User: The target is an OmpA family protein from Lampropedia aestuarii.

Target sequence: MVKMYKLFAVAGMSLSLCACALFEQKPQEAAVAEEVVQTSAVDWQSQIPPSEKYSVVRTDRGLTIRSDAAATFRVGRADLLEQSAGFFDEVAVILNETVPADKQILIAGHTDNVGAKSTNVRLSLKRAEAVMAALSSRGVDASRMQAKGFGFDEPIADNRTKEGQALNRRVEITILGQKASPQCRCMAFE

Starting minibinder: PPVYSAADYAALDYLDESEFLLLYDRAMASWRERNGRDADPDDASEQDYDDFDDEVDRMKALA

Co-folded model of the target and the binder:
């Protein structure tokens, strides 16, 4: 009958594989770590709700929450508008309750192409710092966040139009991680 | 160099951001020149920005 046959095959194969694995175990540990990271990234990304206060896009740096500068700051300043409190309340909840706690967060300020480069880099940095402070005051761990000012070096729209300039005047909150795959391009929002 | 009034500084908040930054940079360059600073905007120090932002706030308070 087949019972004793199956037991011998299973026992023999297991012992042989274990012996080989002792000399080449490094791939197994890498595979496990990679699996955990991928599973966490996929599950939480689908749970970020849409909102009229921000858009959510995938960039080369990771999943990115964008908000218009005009909705967030006083004109030409880093002072937060009272109306932006709701946006920071929503983002703080996402970062604390949905995003894995080991994910690093890049807060990036961006401008349109008007004005001196040094003024735009400074303004965009001050804005990113103000956003980081607003999220920290809502319980987001400051050790998870980094603020950067990009000035006008990373446009997302055509600076030759008023509409494009308005889109470029923004803050981005990026959960750093794996980029969207070009092959996954279900660039559904393209 | 152009001289900007307290009313000009107060009006900055009602411009779109591109217009704001264009006038801000012009006003800062004029202010820096009058105060013996390097007028090249790419050479502005953090202290120059902090001092000029204080000037903007002071001038807005006079309007």

Reply: All structures and outcomes here are computed predictions of the binding interface, not measurements.

User: True or false: with the starting binder as the template, L15F+E17N+D25F changes binding very little.

Reply: False; predicted binding deteriorates sharply. In the template's second helix, Glu17 forms a salt bridge with target Arg127, and Asp25 hydrogen-bonds to target Thr119 and the Ala116 backbone. The binder's loop residue Leu15 only grazes target Val75. The mutant cannot be placed reliably, plausibly because both carboxylates are gone.

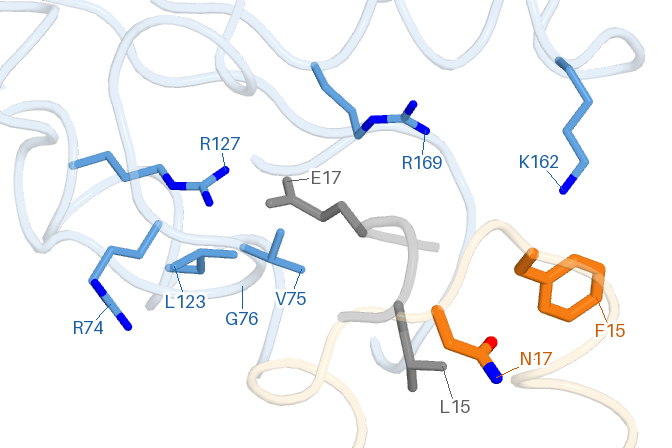
E17N and L15F overlaid on the template's pose near target Val75, Gly76 and Arg127, with old side chains gray, new ones orange and target residues blue. In every panel, a dashed line is a polar contact in that particular model; some don't hold up in repeat predictions, and the text doesn't count them.

User: Does L22I+D25E leave binding unchanged?

Reply: No, predicted binding goes down. In binder helix 2, Ile22 sits more closely against target Val114 than leucine does, and Glu25 keeps the hydrogen bonds to target Ala116 and Thr119. These contacts don't explain the decline.

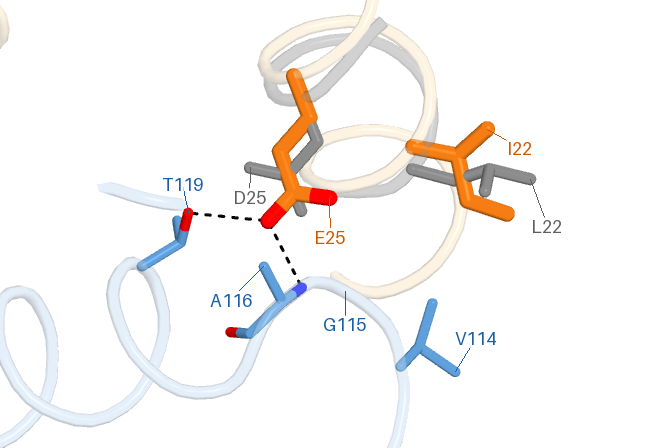
D25E and L22I beside target Val114, Ala116 and Thr119.

User: How is the thermodynamic favourability of binding affected by S18M+Y49R?

Reply: It is predicted to fall steeply. The binder's Ser18, in helix 2, hydrogen-bonds to target Asp112 and Arg169, while its Tyr49, in helix 3, bonds to target Ser118 and Thr119. No dependable complex emerges for the mutant. Methionine lacks serine's hydroxyl, and arginine would bring positive charge near target Arg122, so either could be responsible.

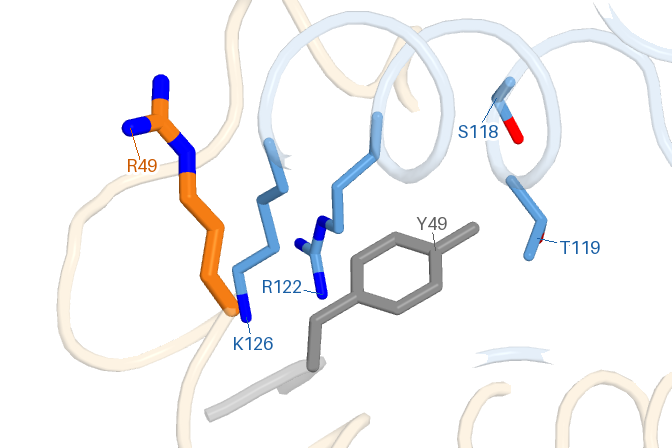
Y49R with target Ser118, Thr119, Arg122 and Lys126.

User: I'm planning to introduce L12A+D25P. What happens to binding?

Reply: Predicted binding decreases greatly, with no clear docking position. Leu12, in binder helix 1, only brushes target Val75. The likelier cause is proline, which removes the binder carboxylate that bonds to target Ala116 and Thr119 and may also distort helix 2.

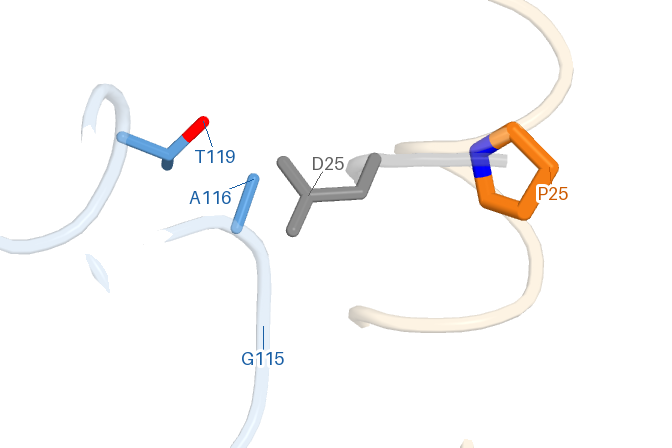
D25P superimposed on the template's pose, near target Gly115, Ala116 and Thr119.

User: Imagine a mutant that differs from the template only by L12F+L15I+E17P. How would its affinity compare?

Reply: Its predicted affinity is much lower, and its placement is uncertain. Both binder leucines lie at the fringe of target Val75, whereas the binder's Glu17 pairs with target Arg127, bonds to the Gly76 backbone and rests against Arg169. Proline cannot supply those polar interactions, which probably matters most.

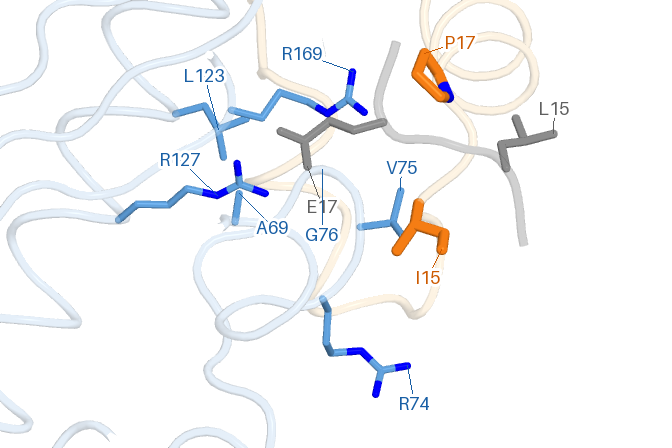
E17P and L15I laid onto the template's pose, with target Val75, Gly76, Arg127 and Arg169.

User: True or false: compared with the template, D25N+D53K changes binding very little.

Reply: False; modelled binding deteriorates badly, leaving no trustworthy pose. Asp53, in binder helix 3, forms a salt bridge with target Arg122, which lysine would likely repel. Asparagine at binder position 25 may also accept hydrogen bonds from target Ala116 and Thr119 less well than aspartate.

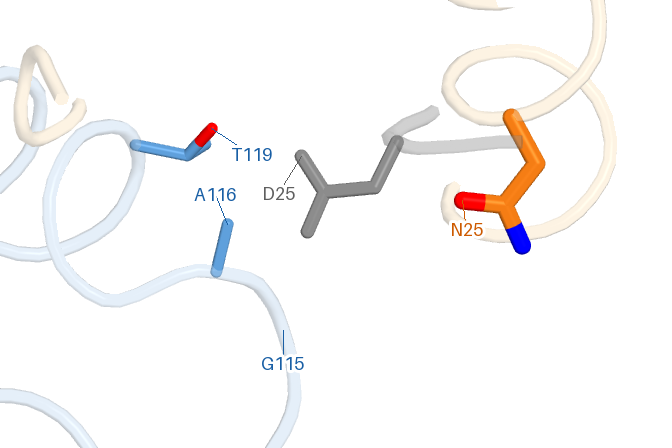
D25N overlaid on the template's pose beside target Gly115, Ala116 and Thr119.

User: Does F20Y+L21I leave binding unchanged?

Reply: No, predicted binding goes up, and this mutant becomes the template. In binder helix 2, Tyr20 lies against target Val75 and Gly76 just as phenylalanine does, while position 21 switches partners from target Leu123 to Thr119. Isoleucine branches closer to the backbone and may fit this target helix better, but neither mutation is tested alone.

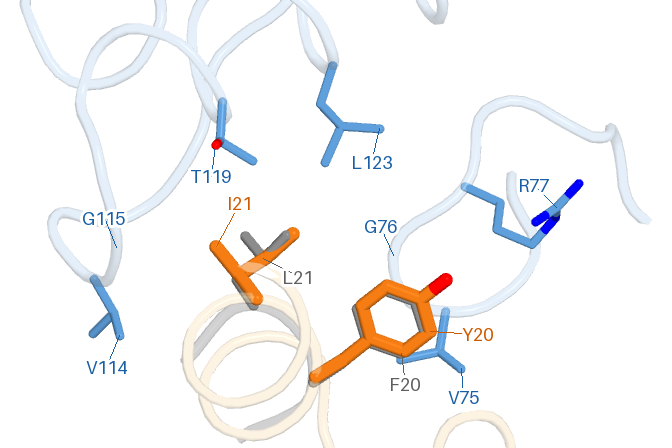
L21I and F20Y with target Val75, Gly76, Thr119 and Leu123.

User: How does D16W+P41S affect the thermodynamic favourability of binding?

Reply: It goes down in the prediction. Both positions are in binder loops. Tryptophan only skims target Val75, like the aspartate it replaces, and serine loses proline's faint contact with target Ser118. The binder's Glu17 also stops nestling against target Gly76, suggesting a small local shift.

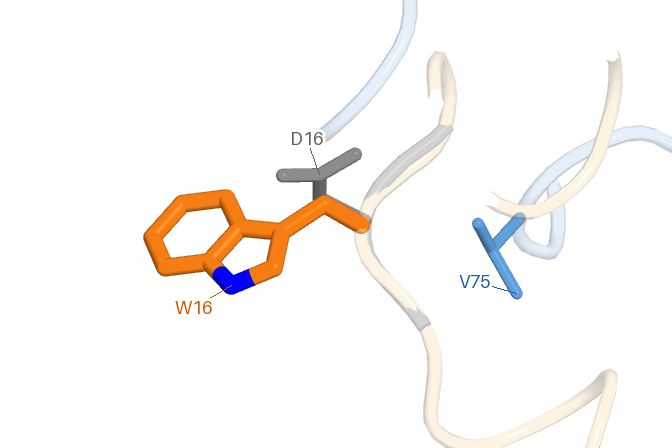
D16W next to target Val75.

User: I'm planning to introduce E17D+L22I. What happens to binding?

Reply: Binding is predicted to decrease. The binder's Asp17 keeps the salt bridge to target Arg127 and the hydrogen bond to Gly76, but no longer fits snugly against that glycine. Its Ile22 gains closer contact with target Val114. The shorter acid may fill the site less well, though isoleucine could contribute too.

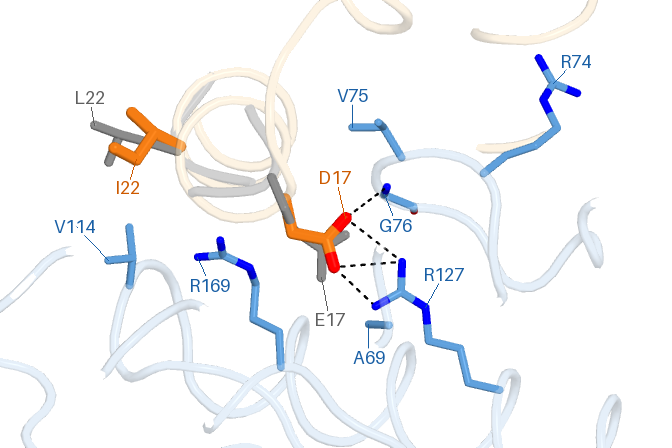
E17D and L22I among target Gly76, Val114, Arg127 and Arg169.

User: Imagine the template with only A6P+D42N+E55H added. How would its affinity compare?

Reply: Its predicted affinity is higher, so all three mutations join the template. The binder's loop residue Asn42 lightly touches target Ser118, where aspartate has no lasting contact. Binder positions 6 and 55, in helices 1 and 3, have no steady target partner before or after. So small a contact change doesn't clearly explain the gain.

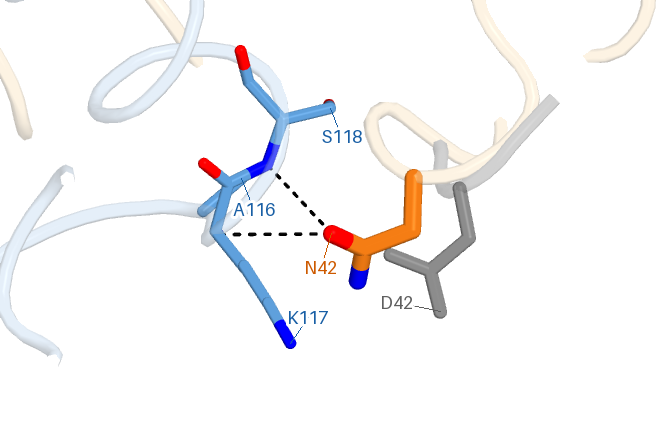
D42N near target Ala116, Lys117 and Ser118.

User: True or false: compared with the template, E17D+Y24M+K60S changes binding very little.

Reply: False; predicted binding deteriorates greatly. In binder helix 2, Asp17 again loses the close fit against target Gly76, and Met24 gives up tyrosine's contact with target Thr119. In helix 3, Ser60 removes a positive charge near target Arg77. Any relief from that is apparently outweighed, as are new contacts from binder Tyr20 to target Arg77 and binder Leu22 to target Val114.

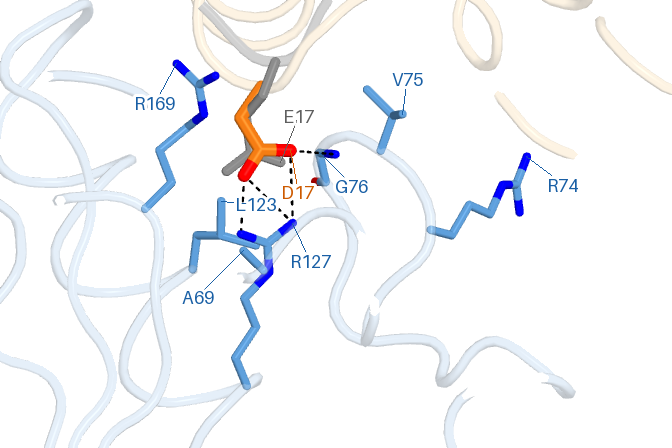
E17D with target Gly76, Arg127 and Arg169.

User: Does R32L+N35H leave binding unchanged?

Reply: No, computed binding goes up, making this the new template. Neither position, both in binder helix 2, holds a target contact before or after. Elsewhere, the binder's Asn42 gains side-chain and backbone hydrogen bonds to target Ser118, while its Tyr49 trades a hydrogen bond to that serine for packing. The benefit may therefore be indirect, through a repositioned binder loop.

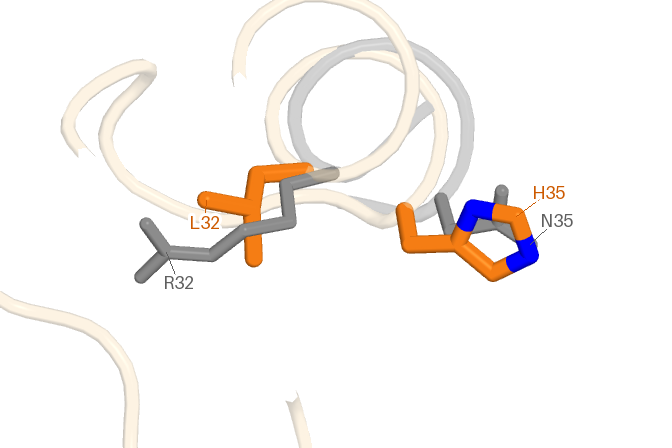
R32L and N35H, with no target residue near enough to draw.

User: How is the thermodynamic favourability of binding affected by Y24P+E46K?

Reply: It is predicted to drop sharply, and the mutant has no reliable bound arrangement. Glu46, in binder helix 3, forms salt bridges with target Arg122 and Lys126, so lysine would likely turn attraction into repulsion. Proline removes the binder's Tyr24 ring from target Thr119 and may kink helix 2.

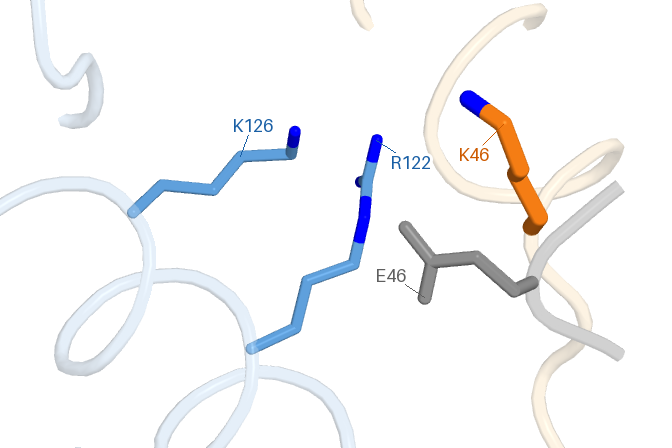
E46K with target Arg122 and Lys126.

User: I'm planning to introduce S5E+Y14T. What happens to binding?

Reply: Predicted binding stays about the same, and the template is kept. Binder position 5, in a loop, and position 14, in helix 1, make no persistent target contact in either version, which probably explains their tolerance.

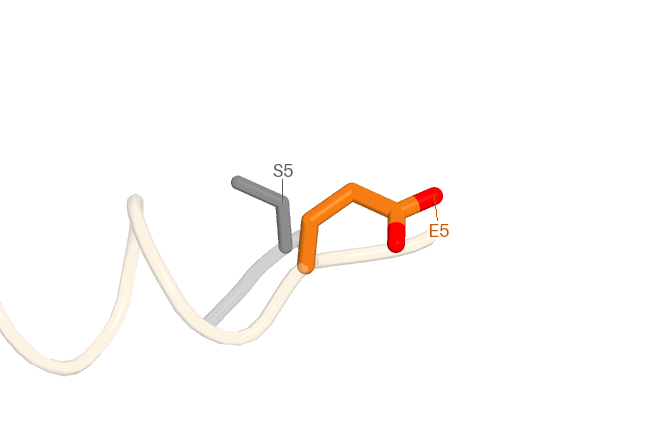
S5E, with no target residue close enough to show.

User: Imagine a mutant differing from the template only by S18A+D25A. How would its affinity compare?

Reply: Its expected affinity is far lower, with no convincing docked structure. Alanine suits helices, but it cannot reproduce the hydrogen bonds from binder Ser18 to target Asp112 and Arg169, or from binder Asp25 to target Ala116 and Thr119. Since no bulk is added, at least one of these polar groups seems important.

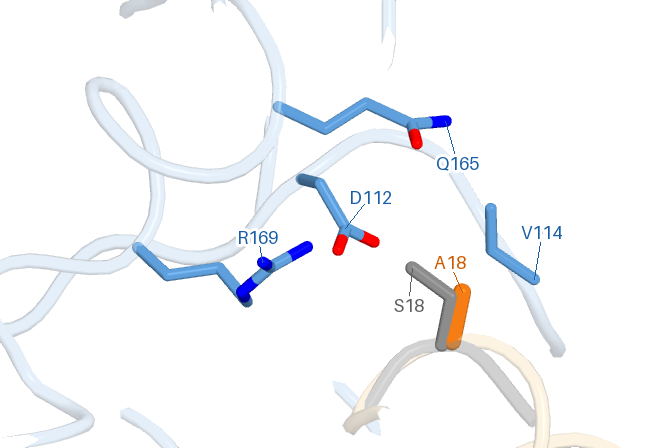
S18A beside target Asp112, Val114, Gln165 and Arg169.

User: True or false: compared with the template, E17F+Y20G changes binding very little.

Reply: False; predicted binding deteriorates severely, and the binder's position becomes uncertain. Phenylalanine cannot replace the salt bridge from binder Glu17 to target Arg127. Glycine strips away the ring covering target Val75 and Gly76, and may loosen binder helix 2.

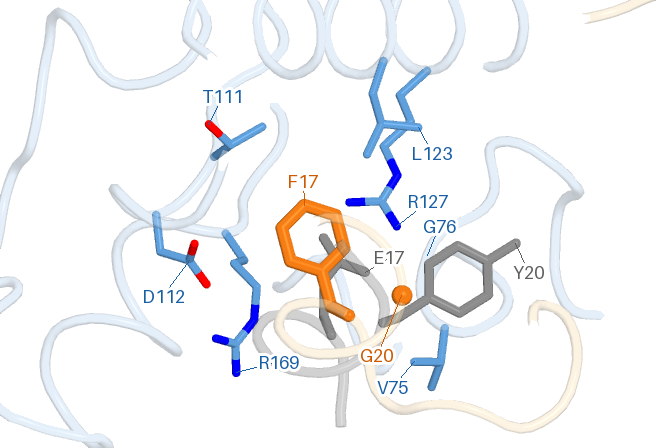
E17F and Y20G near target Val75, Gly76, Arg127 and Arg169.

User: Does Y20F+I21L leave binding unchanged?

Reply: No, modelled binding goes down. This restores the starting pair: the binder's Phe20 still meets target Val75 and Gly76, while its Leu21 returns from target Thr119 to Leu123. The reversal supports the earlier gain in a different background, though it still doesn't separate the two mutations.

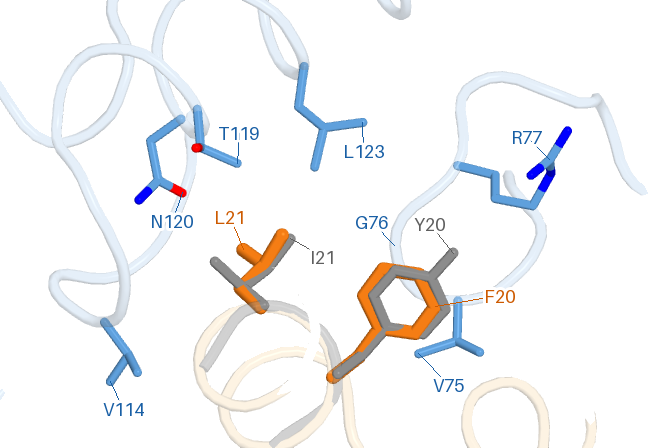
I21L and Y20F with target Val75, Gly76, Thr119 and Leu123.

User: How does E17D+D57L affect the thermodynamic favourability of binding?

Reply: It is predicted to go down a long way, and no credible pose emerges. Leucine removes the salt bridge between Asp57, in binder helix 3, and target Arg77, while E17D shortens the acid reaching target Arg127. The other E17D mutants also decline but still dock, so losing Asp57 may add to the damage.

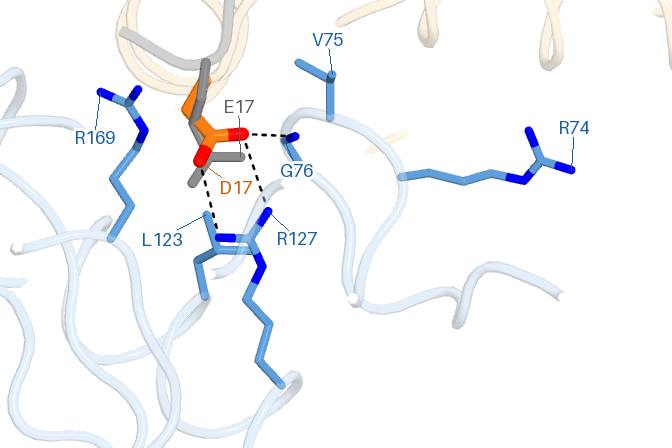
E17D near target Val75, Gly76, Arg127 and Arg169.

User: Which design comes out best overall?

Reply: The template carrying A6P+F20Y+L21I+R32L+N35H+D42N+E55H. Its interface is confidently modelled, and it is predicted to bind far better than the starting binder.

Final sequence: PPVYSPADYAALDYLDESEYILLYDRAMASWLERHGRDADPNDASEQDYDDFDDHVDRMKALA

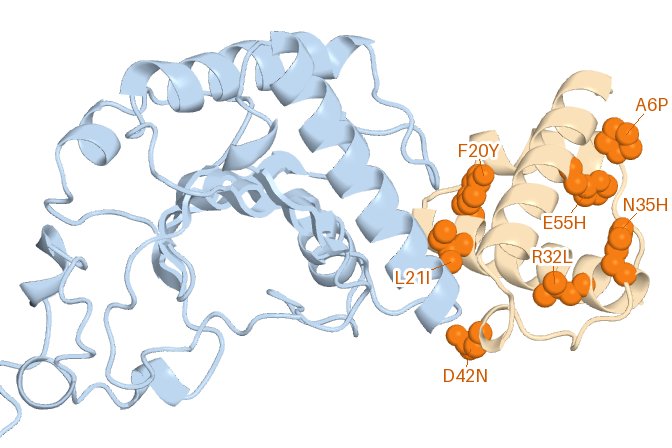
The whole final complex, with the target pale blue, the binder pale orange and side chains that differ from the start as orange spheres.

User: What does this target want from a binder?

Reply: The predictions favour acidic side chains facing the target's basic ones. Binder Glu46, Asp50 and Asp53 gather around target Arg122, with Glu46 also reaching target Lys126. Binder Asp13 pairs with target Arg74, and binder Asp57 with target Arg77.

On binder helix 2, they favour glutamate at 17 for target Gly76 and Arg127, a small hydroxyl at 18 for target Asp112 and Arg169, and aspartate at 25 for target Ala116 and Thr119. Around these, binder Tyr20 covers target Val75 and Gly76, binder Ile21, Tyr24 and Tyr49 surround target Thr119, and the amide of binder Asn42 hydrogen-bonds to target Ser118.

They disfavour positive charges facing target Arg122, prolines along the contact face of helix 2, and resizing or removing the polar groups at binder positions 17, 18 and 25. Because every mutant combines mutations, each preference at a single position remains an inference.